Researcher: The target is the bacterial glycine cleavage system H protein.

Target sequence: MEFPKELRYSEEHEWTKTEDGNKVRIGITAFAQDELGDIVFVELPEVGDELTADEPFGSVESVKTVSELYAPVSGKVVEVNTDLDDSPELVNESPYEKAWMVVVELSDSSELEKLMTAEQYEELIKED

Starting minibinder: LRFILEIFRQLRQLLREIIVFLYRYIKRNPGRSDRAREMLKAVIRLYKRVRKIVRRLEAEVAREQR

Folding the sequences together gives this model.
């Protein structure tokens, strides 16, 4: 299972991709969707909502369980991926590309320094 | 207030069971599932509303215990 090296990762299995304009794109990792199984729906915040690092911002519902989504960084939601409303299976099929969840305009860019590299994240999931 | 919270928690669980049932039905019946897909969307919308109600009631119960 590969983890893109350009991304940063949280302990709660969210990935972040830094984008222009002090923005970060967020989703869940291939490991997280594999553990959850078939995704039935997702619940995401709305544009304008404020996220706080390490607090819940949404949820992912699978046939097995419900999992909370935890914000890897703090900021204001500026985009939400509404394709997941009709096509939640994209989380299983394309977790890093089509199934991004939100884009956040950062409140505190230093929070990115606390996130893991792909190598560190890979070490985290091996400890399971 | 706790009684009302428990009622909505039971409703939340029932709606989740209906969602899983419809999902499995759609998977087993790929060519004959259009109505079930519409029902699934509607039940998901209702489930999300009930979850919000549960969260508000849980917060209210927590405030009463302070």

Modeller: Every structure and outcome here comes from computer prediction, with nothing measured in a lab.

Researcher: What is the predicted effect on binding of K41F with R51W?

Modeller: Decline. On the binder's second helix, Lys41 forms a salt bridge with the target's Asp86, while Arg51 pairs with Glu43 and Glu61 and hydrogen bonds to Ser59. Aromatic rings cannot replace those charge pairs, and the variant has no reliable placement. Either swap could be responsible.

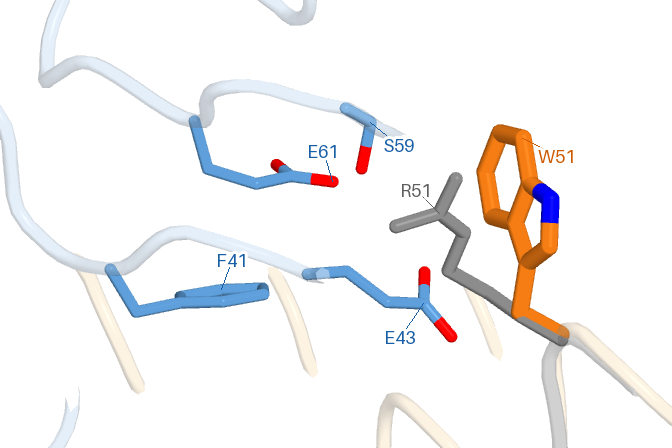
R51W overlaid on the earlier pose near Phe41, Glu43, Ser59 and Glu61, with the old side chain gray, the new one orange and target residues blue. Here and below, any dashes link polar atoms that lie close in one sampled model; the text goes by what most predictions agree on, which may be fewer bonds.

Researcher: Is R16E with K41R likely to hurt the interaction?

Modeller: Yes, it likely does. Arg16, on the binder's first helix, pairs with the target's Glu61, hydrogen bonds to the Ser62 backbone and rests against Thr65 and Val66. The variant's pose is uncertain. I suspect repulsion between the new glutamate and Glu61, since K41R keeps its charge, but the swaps are not separated.

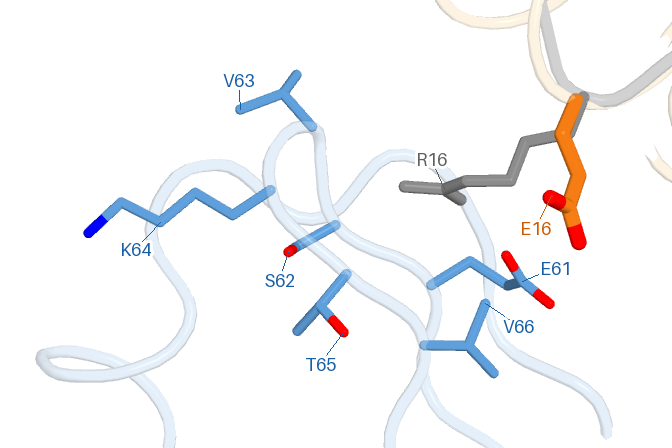
R16E overlaid on the earlier pose, beside target residues Glu61 through Val66.

Researcher: Does the K27Y variant outperform the working design?

Modeller: No, it is predicted to underperform, with no dependable pose. The binder's Lys27, on the first helix, only grazes the target's Asp38. A positive charge near that acid may still help, and tyrosine removes it.

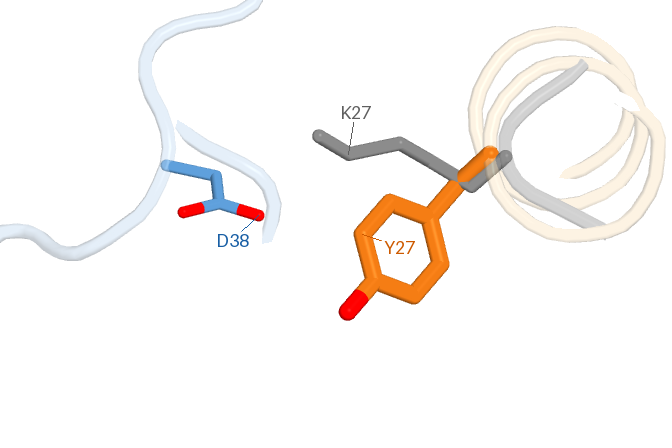
K27Y overlaid on the earlier pose, near the target's Asp38.

Researcher: Give me a verdict on R12H, Y47V and R51L together.

Modeller: Improvement, as predicted, and this becomes the working design. On the first helix, His12 hydrogen bonds to the target's Glu61, where Arg12 had no lasting contact. On the second, Val47 gives up tyrosine's contacts with Glu61 but stays against the target's Phe41. Leu51 trades arginine's polar bonds for packing on Phe41 and Glu43.

Elsewhere, the binder's Arg16 gains a bond to the Thr65 backbone, Val20 meets Val63, and Lys48 pairs with Asp85. Surrounding the Phe41 ring with compact hydrophobic groups plausibly helps, though no single swap can take the credit.

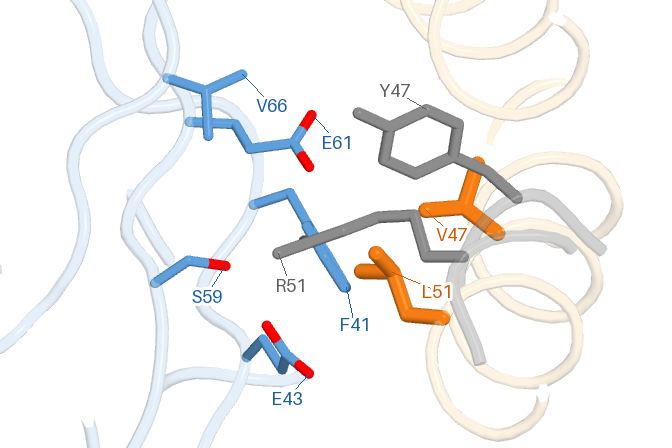
R51L and Y47V with the target's Phe41, Glu43, Ser59 and Glu61.

Researcher: Would Y23F, K48R and L51V harm the interaction?

Modeller: Yes, the predicted loss is large, and the binder has no trustworthy placement. Its first-helix Tyr23 lies against the target's Asp38, Val40 and Val63, and phenylalanine lacks the hydroxyl that bonds to Asp38. Valine at 51 may reach Phe41 less well, and arginine could disturb Lys48's fit with Phe41 and Asp85. Any of these may contribute.

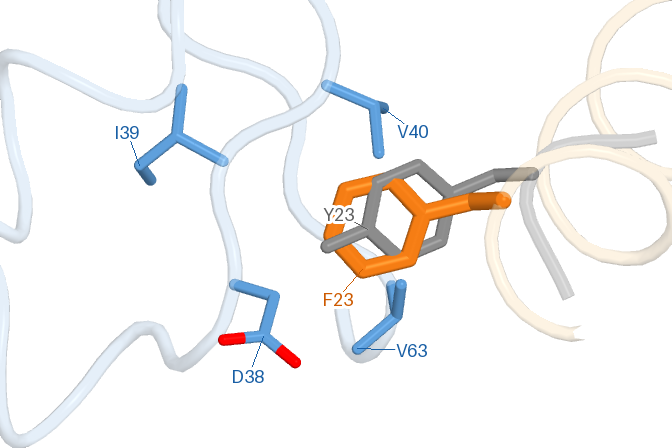
Y23F among the target's Asp38, Ile39, Val40 and Val63.

Researcher: Is it fair to say V47L beats the working design?

Modeller: No, it is predicted to fall short, and its pose is unresolved. The binder's Val47 sits against the target's Phe41. Leucine is also hydrophobic, so its extra length or different branching may be a poor fit here.

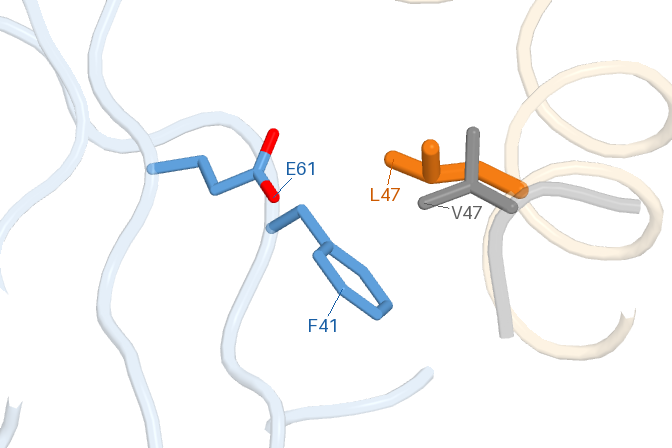
V47L beside the target's Phe41 and Glu61.

Researcher: How would you sum up R24M?

Modeller: A steep predicted decline. The binder's Arg24, on the first helix, only brushes the target's Val63, yet the variant has no convincing pose. The contacts do not explain so large an effect.

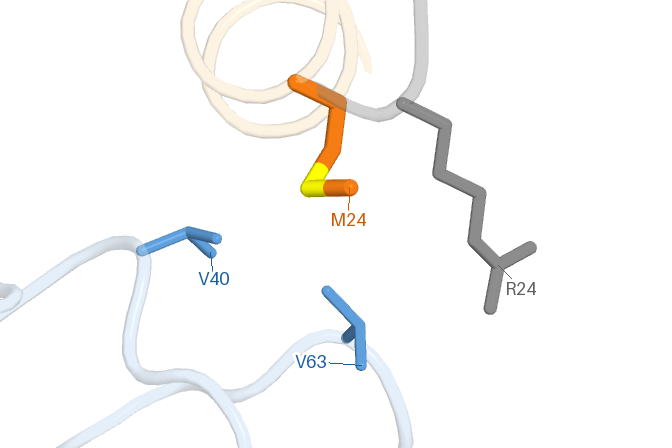
R24M near the target's Val40 and Val63.

Researcher: Should I expect I19K, L51K and R55S to hurt?

Modeller: Yes, predicted binding drops sharply, with no settled placement. The binder's first-helix Ile19 contacts the target's Val40, and Leu51 contacts Phe41, so both lysines bring charge to hydrophobic surface. Serine also removes the salt bridge from second-helix Arg55 to the target's Glu43. Each is a plausible cost.

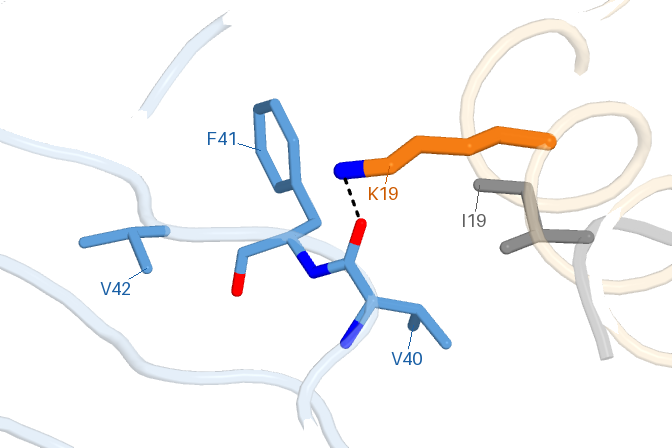
I19K beside the target's Val40, Phe41 and Val42.

Researcher: Does I19M with R24L outperform the working design?

Modeller: Yes, by a wide predicted margin, and both swaps carry forward. Where Ile19 touched only the target's Val40, Met19 also reaches Phe41 and Glu61. Leu24 still just skims Val63, and the binder's Arg16 loses its bond to the Thr65 backbone. Methionine's longer, flexible chain is an attractive explanation, but position 24 has already mattered without much contact, so the credit stays with the pair.

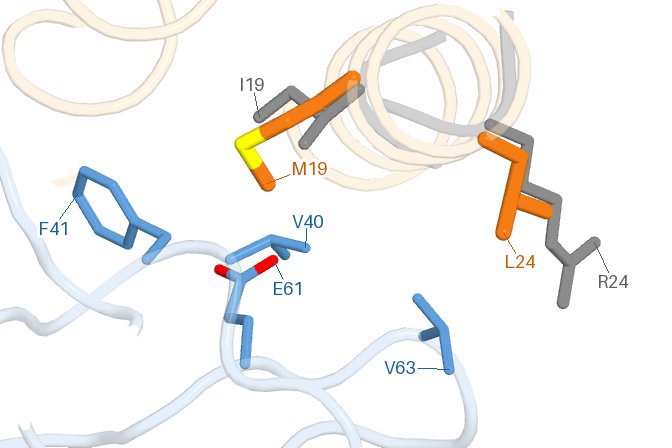
I19M and R24L with the target's Val40, Phe41, Glu61 and Val63.

Researcher: What effect does R35M have?

Modeller: None to speak of in the prediction. Neither arginine nor methionine at this second-helix position keeps contact with the target, and the working design retains Arg35.

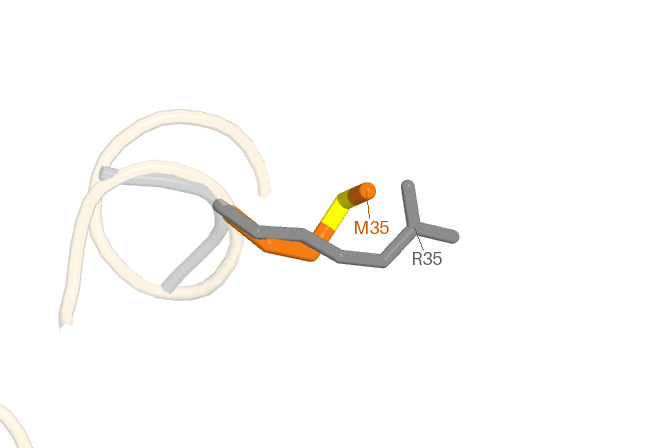
R35M, with no target residue close enough to draw.

Researcher: Are R16Q, Y23S and R55A likely to damage the interaction?

Modeller: Yes, severely in the prediction, and no reliable pose emerges. Glutamine cannot form Arg16's salt bridge to the target's Glu61, and alanine cannot form Arg55's to Glu43. Serine removes the Tyr23 ring that covers the target's Val40 and Val63. Their separate costs are unknown.

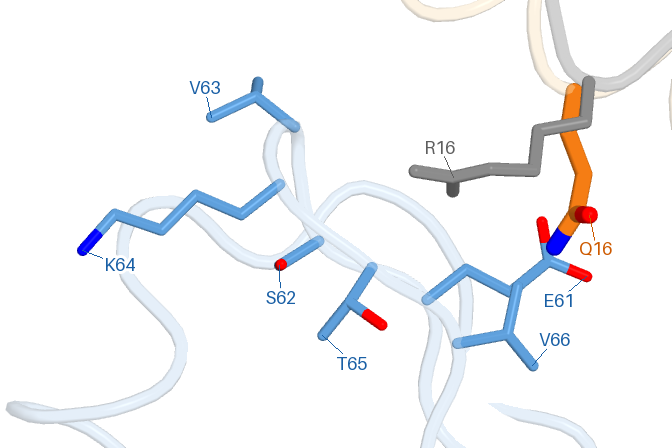
R16Q overlaid on the earlier pose, alongside target residues Glu61 through Val66.

Researcher: Does the variant with Y23F, K27M and R55N do better than the working design?

Modeller: No, it is predicted to do far worse, with an uncertain placement. In the working design, the binder's Lys27 now forms a salt bridge with the target's Asp38, alongside Tyr23's hydrogen bond. These swaps remove both links, plus Arg55's charge pair with Glu43. That suggests these acids need partners, without showing which matters most.

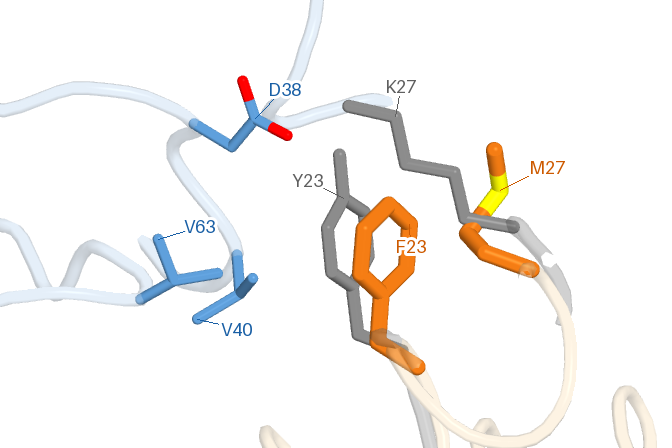
Y23F and K27M overlaid on the earlier pose, near the target's Asp38, Val40 and Val63.

Researcher: What is your short verdict on L11I, H12K and V47K?

Modeller: A predicted decline. First-helix position 11 makes no steady contact either way, and Lys12 loses histidine's bond to the target's Glu61. Lys47 stays against Phe41 and gains a salt bridge to Glu61. The binder's Arg16 also gains a bond to the Val63 backbone and Lys48 packs against Asp85, but Met19 leaves Val40 and Glu61. The new charge pair apparently does not make up for the losses.

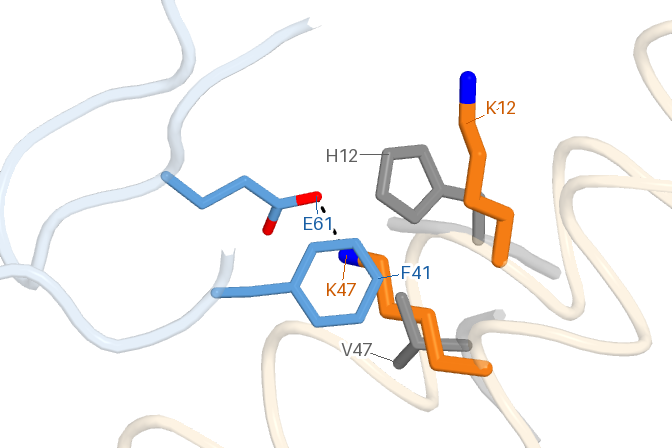
V47K and H12K with the target's Phe41 and Glu61.

Researcher: Would M19E with L51Q weaken the interaction?

Modeller: Yes, it is expected to weaken greatly, and the pose is undetermined. The binder's Met19 and Leu51 both lie against the target's Phe41. Polar replacements probably suit that ring poorly, and Glu19 may also repel the target's Glu61.

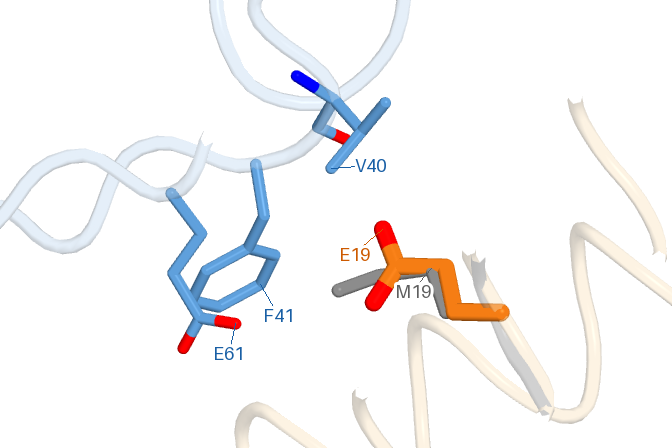
M19E overlaid on the earlier pose, near the target's Val40, Phe41 and Glu61.

Researcher: Does V47Y with L51M come out ahead of the working design?

Modeller: No, it is predicted to fall far behind. The restored Tyr47 touches the target's Phe41 and again packs against and hydrogen bonds to Glu61, while Met51 keeps leucine's partners. However, the binder's His12 and Met19 both lose Glu61, and Arg16 loses its packing on Thr65. The bulky tyrosine may crowd the first helix, although a cost from Met51 cannot be excluded.

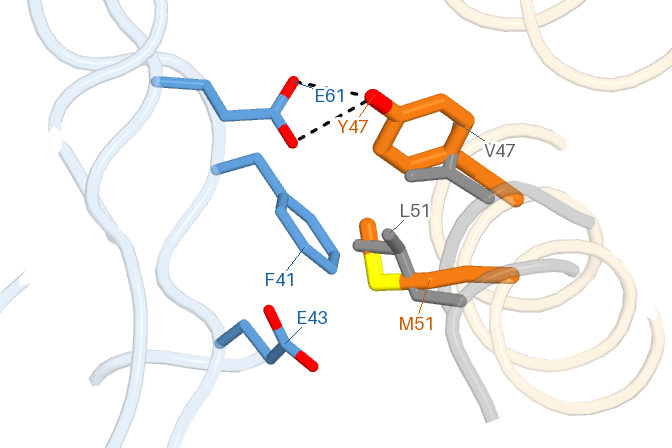
L51M and V47Y beside the target's Phe41, Glu43 and Glu61.

Researcher: A verdict on the consequence of R66Q?

Modeller: Negligible, by prediction. This is the binder's terminal residue, outside the helices, and neither side chain holds on to the target. The working design keeps Arg66.

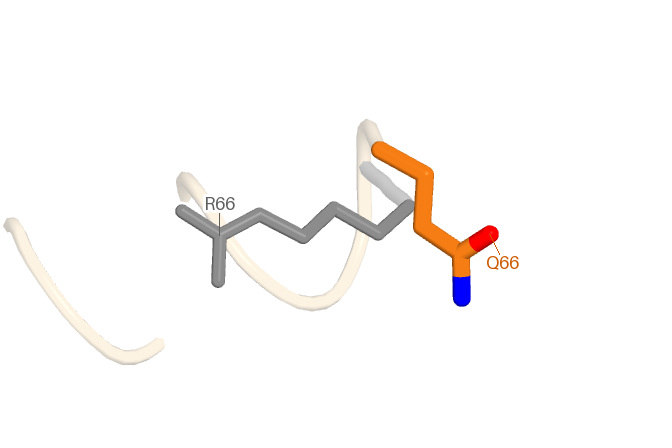
R66Q, with no target residue near enough to show.

Researcher: Is I44R likely to hurt?

Modeller: No, it should actually help, and it joins the working design. The binder's second-helix Ile44 touched only the target's Phe41. Arg44 keeps that contact, adds Pro88, and hydrogen bonds to the backbones of Val40 and Asp86. The binder's Arg16 gains a bond to the Val63 backbone, while Met19 loses Glu61.

This single swap accounts for the gain. Arginine probably suits the spot because its hydrocarbon stem can lie along the ring while its tip reaches backbone oxygens.

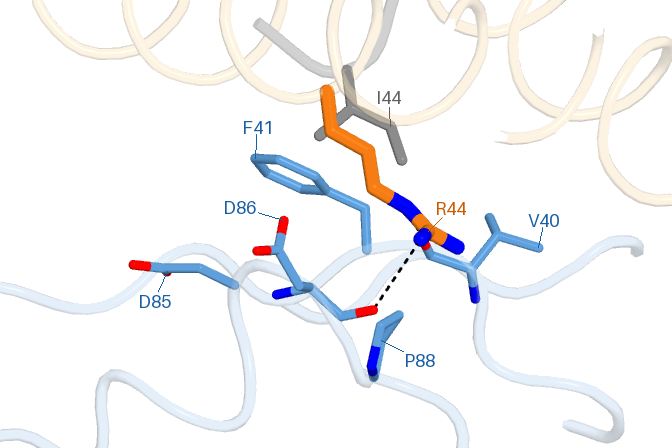
I44R among the target's Val40, Phe41, Asp85, Asp86 and Pro88.

Researcher: Do R44K, K52S and R55K together outperform the working design?

Modeller: No, they are predicted to underperform. Lys44 keeps the target's Phe41 but loses Pro88 and both backbone bonds, which suggests that charge alone cannot replace arginine's forked tip. Ser52 drops the second helix's salt bridge to the target's Glu46, while Lys55 preserves the one to Glu43. The binder's Lys48 also loses Phe41 and Asp85, and Arg16 loses its Val63 bond, so the cause may be shared.

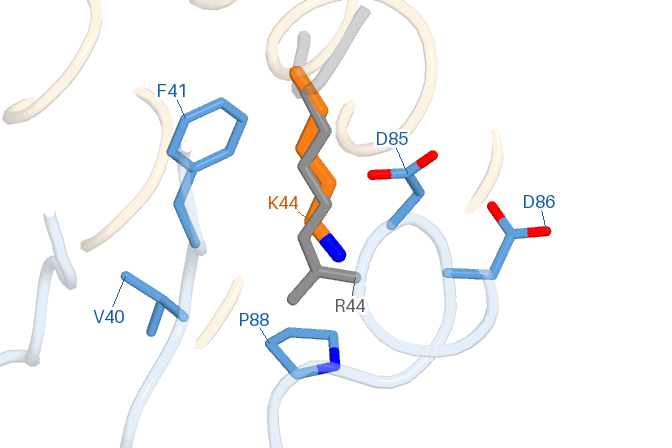
R44K with the target's Val40, Phe41, Asp85, Asp86 and Pro88.

Researcher: Which design is best overall?

Modeller: The one carrying R12H, I19M, R24L, I44R, Y47V and R51L. It is predicted to bind far better than the start, with a confidently modelled interface.

Final sequence: LRFILEIFRQLHQLLREIMVFLYLYIKRNPGRSDRAREMLKAVRRLVKRVLKIVRRLEAEVAREQR

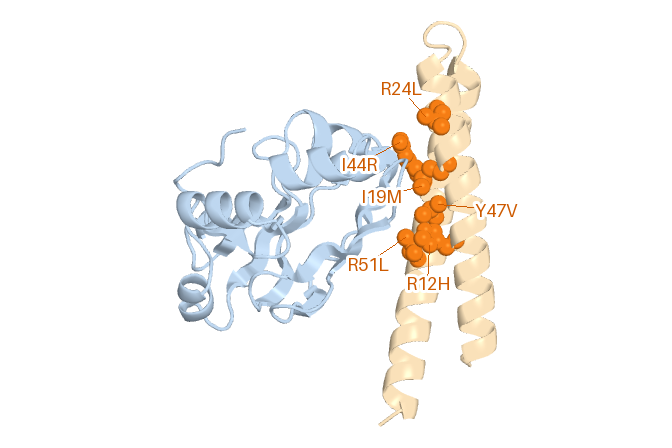
The whole final complex, with the target pale blue, the binder pale orange and side chains that differ from the start as orange spheres.

Researcher: What does this target want from a binder?

Modeller: The predictions favor a hydrophobic center ringed by partners for the target's acids. Its Phe41 is surrounded by the binder's Met19, Val47 and Leu51 and the stems of Arg44 and Lys48. Its Val40 meets Met19 and Tyr23, and its Val63 meets Val20 and Tyr23.

Around that center, they favor binder residues His12 and Arg16 facing Glu61, Tyr23 and Lys27 facing Asp38, and positive side chains at 48, 52 and 55 for Asp85, Glu46 and Glu43. Arginines at 16 and 44 also bond to the target's backbone. Many of these preferences rest on combined swaps, while the single swaps support Lys27 over tyrosine, Arg44 over isoleucine and Val47 over leucine.

The predictions argue against polar or charged replacements at binder positions 19 and 51, side chains larger than valine at 47, and stripping away the partners of the target's acids. The swaps at 35 and 66 make little difference, but sparse contact does not make a position safe to change, as the large predicted cost of R24M shows.